Redesigning a minibinder against an RNA polymerase sigma-24 subunit

The target is a bacterial RNA polymerase sigma-24 subunit of the ECF subfamily, or possibly one domain of it.

Target sequence: MCDGPEAGLAHIEAALEQGELANYYLAHSARADMCRRLGRTAEARASYEKALALTQQEPERKFLQERIRQLK

Starting minibinder sequence: SKIRRILKNMAELQLIIIDVVFNLLEDLINSGNDVEAAKKLFKRAKDLYSKVDDLVDQVEDGEDDDEIKKKINKYFKQLDKIDLKAPELALNQ

In silico complex, binder last:
Amino acid sequence: MCDGPEAGLAHIEAALEQGELANYYLAHSARADMCRRLGRTAEARASYEKALALTQQEPERKFLQERIRQLK
Amino acid sequence: SKIRRILKNMAELQLIIIDVVFNLLEDLINSGNDVEAAKKLFKRAKDLYSKVDDLVDQVEDGEDDDEIKKKINKYFKQLDKIDLKAPELALNQ
């Protein structure tokens, strides 16, 4: 149940804390998107960069790089 | 229970990832770029969201942990396929 970016971020943090999903790039990409929607730009950048480090698939890398570039 | 909480957190993460995909695809549909491809992918994502939502209920209702784990793994694989296509659509404008 998603009640906005704050609730979504709390669920993502709970999932990451259990460890099994700590290296799942989509978890970090989703975390970055929640942080971005909350205006927490530095956290969003760090999470996008973590997701970028975890995926080797070129379309996803290009998408993540563009998201990082658009953060101001 | 620990294991049940872990399984619920994993299913809820899947819902959040799909919601991110929804927002991207809605933007593409509303902008008029690749609308038919985006609508098709949106329908696939919507179907998956419904299945994961049912999975969260199954965790809460005390369903078999092994069956829940199998569904979680199955749905992560489906998410990976959707995630590969959504960025391609977004990059094509």
């Amino acid at each position: 149940m998603c009640d906005g970016p704050e609730a979504g971020l709390a669920h993502i943090e709970a999932a990451l804390e259990q460890g099994e999903l700590a290296n799942y790039y989509l978890a970090h990409s989703a975390r970055a998107d929640m942080c971005r929607r909350l205006g927490r730009t530095a956290e969003a950048r760090a999470s996008y960069e973590k997701a970028l480090a975890l995926t080797q698939q070129e379309p996803e890398r290009k998408f993540l790089q563009e998201r990082i570039r658009q953060l101001k | 229970s620990k294991i049940r909480r872990i399984l619920k957190n994993m299913a809820e993460l899947q819902l959040i990832i799909i919601d991110v995909v929804f927002n991207l695809l809605e933007d593409l549909i509303n902008s008029g770029n690749d609308v038919e491809a985006a609508k098709k992918l949106f329908k696939r994502a919507k179907d998956l969201y419904s299945k994961v939502d049912d999975l969260v209920d199954q965790v809460e209702d005390g369903e078999d942990d092994d069956e829940i784990k199998k569904k979680i793994n199955k749905y992560f694989k489906q998410l990976d396929k959707i995630d590969l296509k959504a960025p391609e659509l977004a990059l094509n404008q």

All structures and binding effects described here are computed predictions, and none is an experimental measurement.

Problem. The starting binder is our running best. What happens if we change I to V at position 17 in helix 1, together with L to K at position 84 and L to F at position 91 in helix 3?

Solution. Predicted affinity is about the same, so the running best stays. V17 still meets target L26. K84 keeps target Q57 but loses E60, while F91 keeps target K62 and trades P59 for F63 and E66. Binder A90 loses target F63. These effects may be small, or they may cancel.

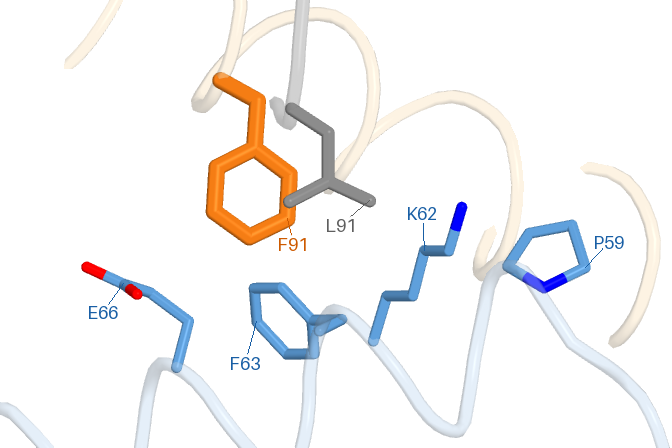
L to F at position 91, with the old side chain gray, the new one orange, and target P59, K62, F63 and E66 blue. Dashes in these pictures mark polar contacts in a single prediction; the text goes by what most predictions agree on, which may be fewer bonds.

Problem. What does V to T at position 20, in helix 1, do?

Solution. It is predicted to destabilize the complex and is dropped. V20 rests against target A30 and D33, whereas the threonine design cannot be placed reliably. Threonine has nearly the shape of valine, so the likely cost is putting a hydroxyl where a methyl group was packed.

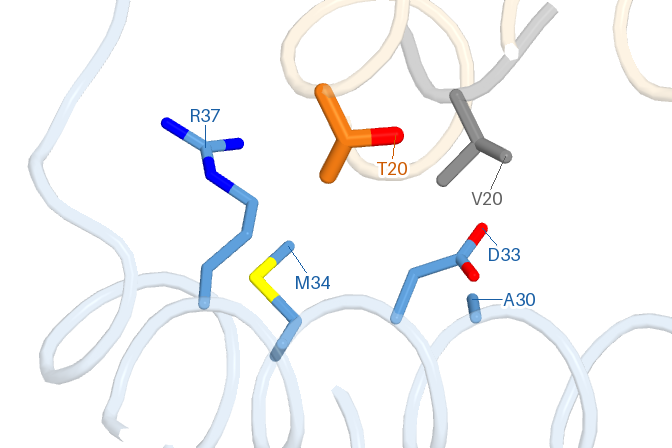
V to T at position 20, beside target A30, D33, M34 and R37.

Problem. How does I to A at position 17 fare?

Solution. This is a predicted loss, so I17 stays. Isoleucine lies against target L26, and with alanine the binding arrangement becomes uncertain. Since valine preserved that contact, alanine may simply be too short to cover the target leucine.

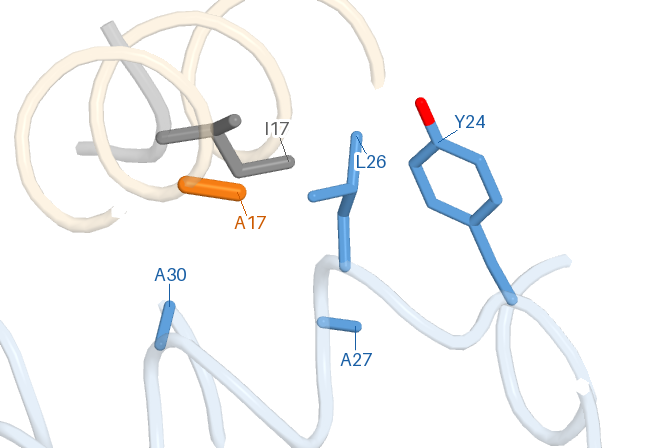
I to A at position 17, near target Y24, L26, A27 and A30.

Problem. What should we expect from M to L at position 10, in helix 1?

Solution. The replacement is expected to reduce affinity and is set aside. M10 touches target L21, but the leucine design has no dependable modelled placement. Both side chains are hydrophobic, which suggests that leucine's shape or shorter reach is the difficulty.

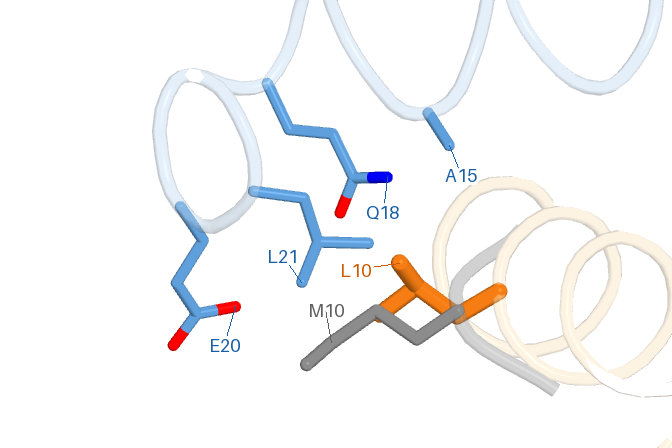
M to L at position 10, with target A15, Q18, E20 and L21.

Problem. Over in helix 3, what comes of F to L at position 76?

Solution. It is expected to hurt, and F76 is retained. The ring sits against target L21 and Y24, and without it the binder's position is unclear. Leucine probably cannot supply the same broad surface next to the target tyrosine.

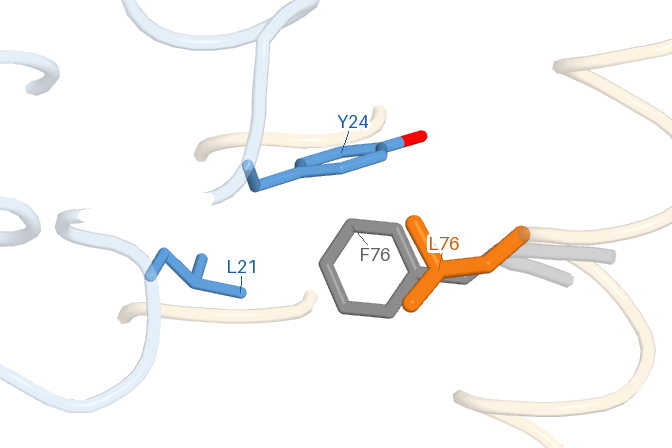
F to L at position 76, next to target L21 and Y24.

Problem. Suppose we combine L to F at position 13 and D to F at position 19, in helix 1, with L to V at position 91. What follows?

Solution. A large predicted loss follows, and none is kept. In the running best, L13 nestles among target I12, A15, L21 and A27, D19 forms a salt bridge with target R37, and L91 meets target P59 and K62. The new contacts cannot be read with confidence. Crowding by the rings is plausible, but no single replacement can be blamed.

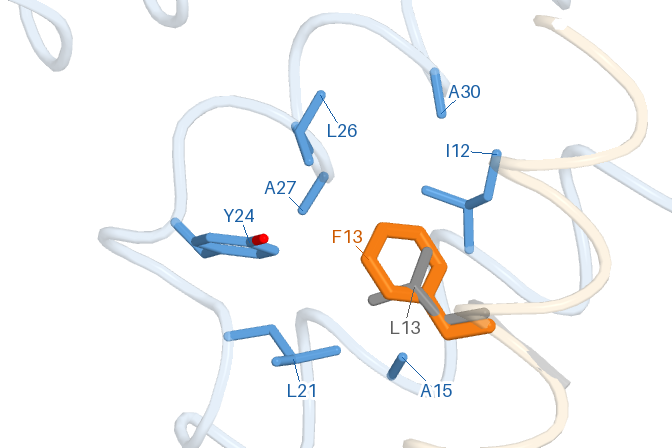
L to F at position 13, among target residues including I12, A15, L21 and A27.

Problem. What about I to A at position 6 in helix 1, with D to E at position 80 and L to F at position 91 in helix 3?

Solution. The set is predicted to destabilize the complex and is discarded. Beforehand, I6 touches target Q18, D80 hydrogen bonds to target Y24, and L91 lies against target P59 and K62. Afterward, no trustworthy arrangement emerges. F91 appeared earlier in a neutral design, which casts suspicion on the other replacements without settling the matter.

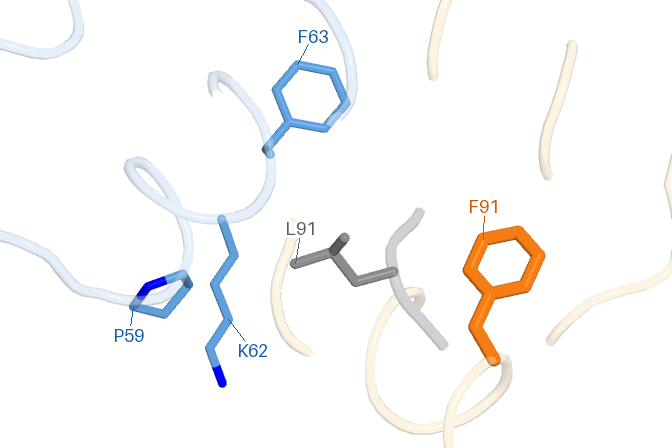
L to F at position 91, with the variant overlaid on the earlier design's pose, near target P59, K62 and F63.

Problem. Now take M to Y at position 10 and D to E at position 27 in helix 1, plus D to E at position 83 in helix 3. Which way does the prediction move?

Solution. The design is expected to enhance affinity greatly and becomes the running best. Y10 keeps methionine's contact with target L21 and adds A15 and E20, hydrogen bonding to the latter. E27 grazes target R67, where aspartate had no lasting partner. E83 loses the hydrogen bond to target Y25 but stays against L26 and near the like-charged E60.

Elsewhere, binder N9, E12 and I16 gain packing with target A14, H11 and M34 respectively, while binder L13 and F76 lose target L21. Tyrosine, offering both a ring and a hydroxyl, is an attractive explanation, but the credit belongs to the set.

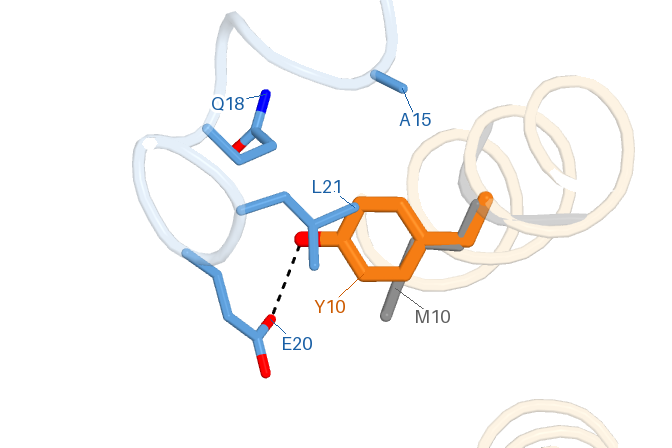
M to Y at position 10, beside target A15, Q18, E20 and L21.

Problem. What is the effect of E to N at position 12, in helix 1?

Solution. It brings a predicted gain and joins the running best. Old and new side chains both lie against target H11, so the contacts do not explain the difference. A shorter, neutral side chain may be cheaper to shield from water here.

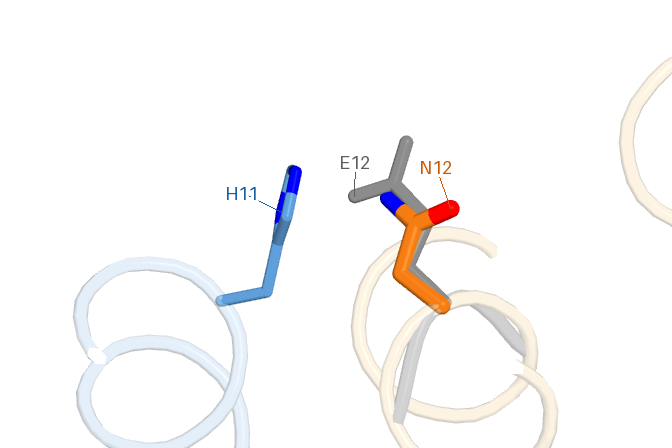
E to N at position 12, next to target H11.

Problem. How does the complex respond to I to M at position 17?

Solution. Predicted stability falls sharply, so I17 remains. Its contact with target L26 gives way to an unresolved binding arrangement. Taken with alanine and valine, this hints that the site prefers a compact side chain branched near the backbone, and that hydrophobicity alone is insufficient.

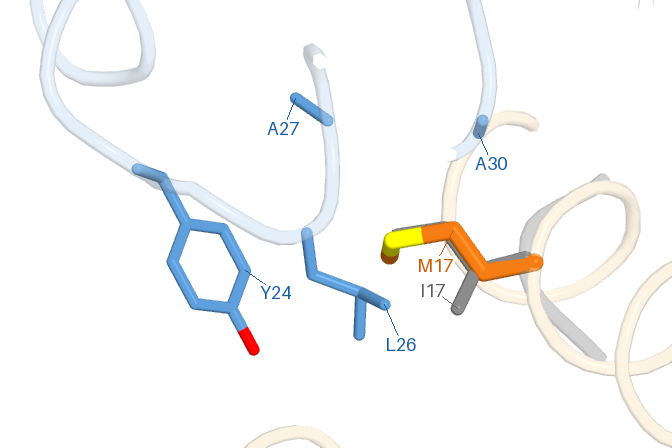
I to M at position 17, with target Y24, L26, A27 and A30.

Problem. What does I to A at position 6 do on its own?

Solution. It is expected to hurt badly and is not kept. I6 leans on target Q18, which alanine hardly reaches. Binder N9 gains a hydrogen bond to that glutamine, and binder F76 regains target L21, but these apparently cannot compensate. Even a polar residue like glutamine offers carbon surface to pack against.

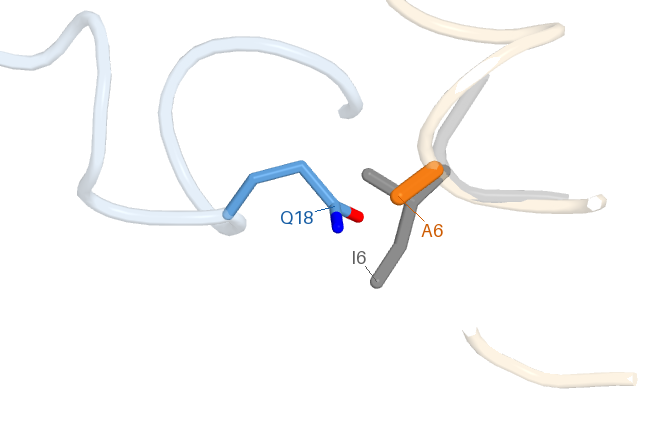
I to A at position 6, beside target Q18.

Problem. And E to A at position 88, in helix 3?

Solution. The predicted loss is large, and E88 stays. Glutamate rests against target P59, while alanine only brushes it. Proline carries no charge, so glutamate may be contributing through the carbon stem of its side chain.

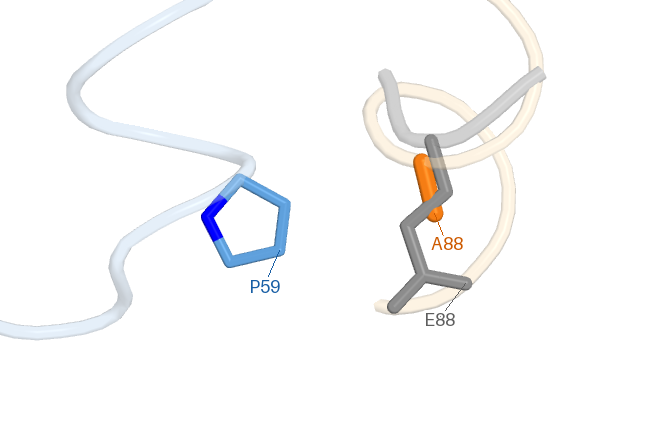
E to A at position 88, beside target P59.

Problem. Where does D to Y at position 80 lead?

Solution. It is predicted to destabilize the complex severely and is rejected. D80 hydrogen bonds to target Y24, and the tyrosine design cannot be positioned with any certainty. A short acceptor may suit this gap, which would also fit the loss in the design containing E80.

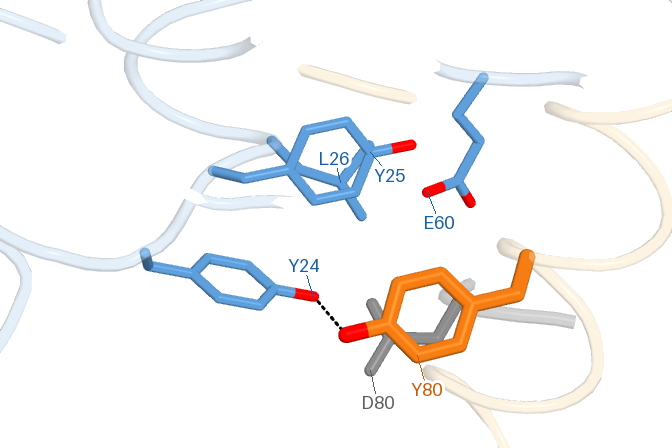
D to Y at position 80, near target Y24, Y25, L26 and E60.

Problem. What happens with D to E at position 19?

Solution. Affinity is expected to drop, so D19 is kept. Aspartate pairs with target R37, but glutamate finds no consistent partner despite carrying the same charge. Binder Y10 also loses its packing against target E20, although binder F76 recovers target L21. The extra length may disturb how helix 1 sits.

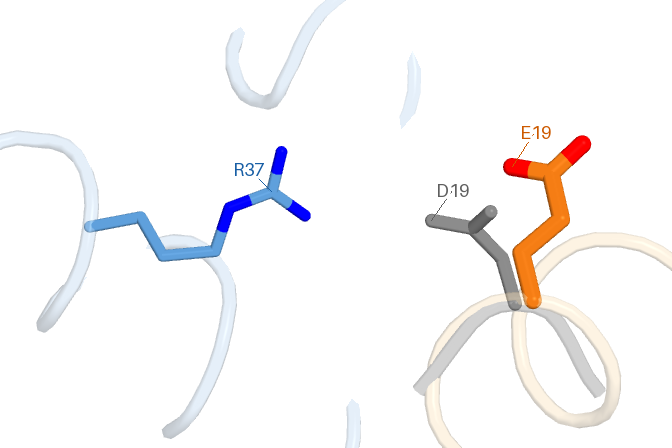
D to E at position 19, with target R37.

Problem. Consider I to T at position 16 in helix 1, with F to E at position 76 and E to L at position 88 in helix 3. How does this design compare?

Solution. It shows a steep predicted loss, leaving the running best unchanged. The original I16 covers target G8, H11, I12 and M34, F76 meets target Y24, and E88 meets target P59. The new complex is too uncertain to describe. Making hydrophobic contacts polar is a likely cause, though the replacements cannot be separated.

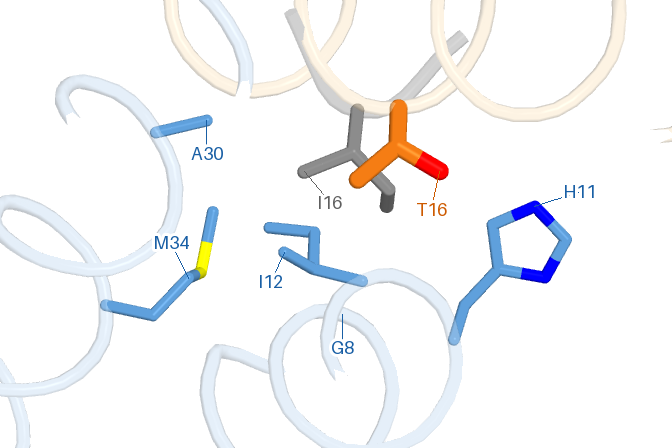
I to T at position 16, among target G8, H11, I12, A30 and M34.

Problem. What results from P to V at position 87, in helix 3?

Solution. This is predicted to stabilize the complex strongly, giving a new running best. V87 retains proline's contacts with target E60 and F63 and adds P59, while binder L84 picks up target E60. Valine may fill this patch better, and it restores a backbone NH that could steady the helix. The salt bridge from binder D19 to target R37 disappears, so that pairing seems dispensable.

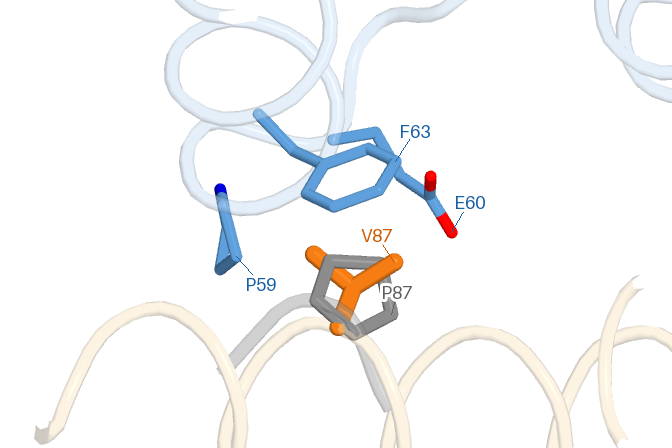
P to V at position 87, beside target P59, E60 and F63.

Problem. What if we change V to A at position 20, Y to E at position 49 and V to F at position 87, one in each helix?

Solution. Together they are expected to reduce affinity greatly, and none is carried forward. A20 loses target A30 and scarcely reaches D33. E49 gives up tyrosine's contact with target M1, while F87 has the same partners as valine. Binder N9 also leaves target A14 and A15.

Meanwhile, binder D19 and E27 form salt bridges with target R37 and R67 respectively, binder D80 gains packing with target Y24, and binder E83 escapes the like charge of target E60. Lost packing may outweigh these attractive features, but the responsible replacement is unknown.

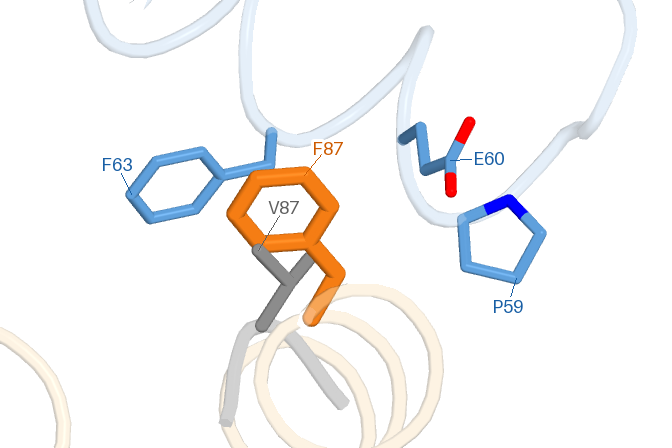
V to F at position 87, with target P59, E60 and F63.

Problem. How does L to F at position 84 turn out?

Solution. Predicted stability is essentially unchanged, and the running best keeps L84. Either side chain contacts target Q57, P59 and E60. Binder I17 gains target Y24, while binder I16 and E88 lose target C2 and P59 respectively. The site seems to have room for a ring without rewarding it.

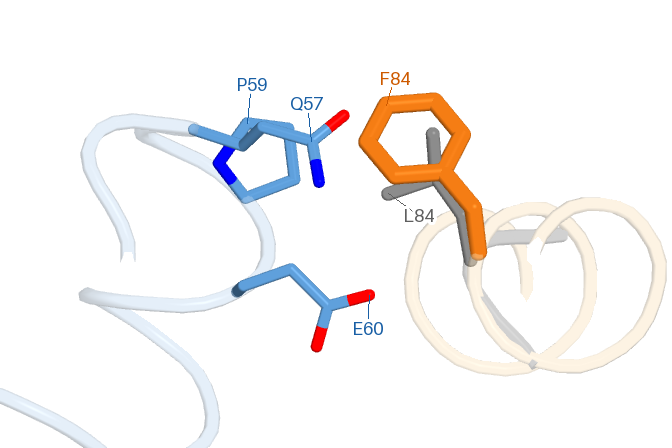
L to F at position 84, near target Q57, P59 and E60.

Problem. What does D to F at position 19 do by itself?

Solution. It is expected to hurt a great deal and is dropped. D19 now only skims target M1 and C2, whereas F19 settles against target G8, I12 and M34, and the binder shifts. Binder R5 reaches target E20, and binder N12 meets target A15 and hydrogen bonds to Q18. However, binder I6 loses target Q18, and binder N9 loses target A14 and A15. The ring probably gains its contacts by pulling helix 1 out of a better position.

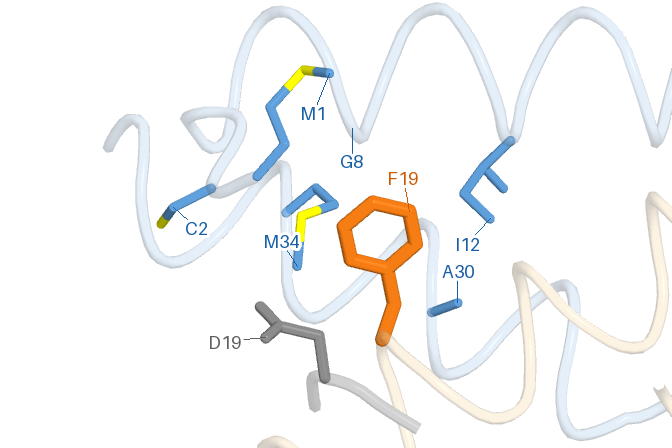
D to F at position 19, among target M1, C2, G8, I12, A30 and M34.

The best design overall carries M to Y at position 10, E to N at position 12, D to E at positions 27 and 83, and P to V at position 87. Its interface is modelled with confidence, and its predicted gain over the start is large.

Final sequence: SKIRRILKNYANLQLIIIDVVFNLLEELINSGNDVEAAKKLFKRAKDLYSKVDDLVDQVEDGEDDDEIKKKINKYFKQLDKIELKAVELALNQ

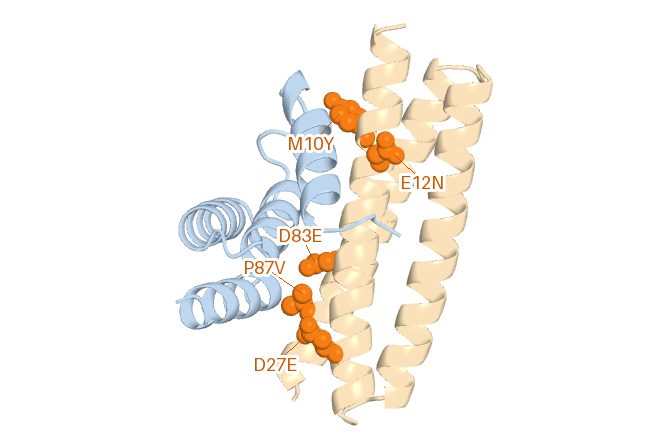
The whole final complex, with the target pale blue, the binder pale orange, and side chains that differ from the start as orange spheres.

What, then, does this target want from a binder? Along helix 1, the predictions favor closely fitted hydrophobic side chains: I6 against target Q18, L13 and I16 around target I12, branched I17 against target L26, and V20 against target A30 and D33. They also favor asparagine over glutamate at position 12, beside target H11. A tyrosine at position 10, reaching target E20 and L21, belongs to a strongly favored combination.

Along helix 3, they favor aromatic F76 and the short acceptor D80 at target Y24, valine over proline at position 87 against target P59, E60 and F63, and a side chain such as E88 that is long enough to reach target P59. Binder positions 84 and 91 appear more tolerant.

The predictions argue against trimming binder positions 6, 17 or 88 to alanine, putting polar groups into the hydrophobic contacts, and enlarging the aspartates at positions 19 and 80. On this surface, they appear to reward well-fitted packing more consistently than salt bridges.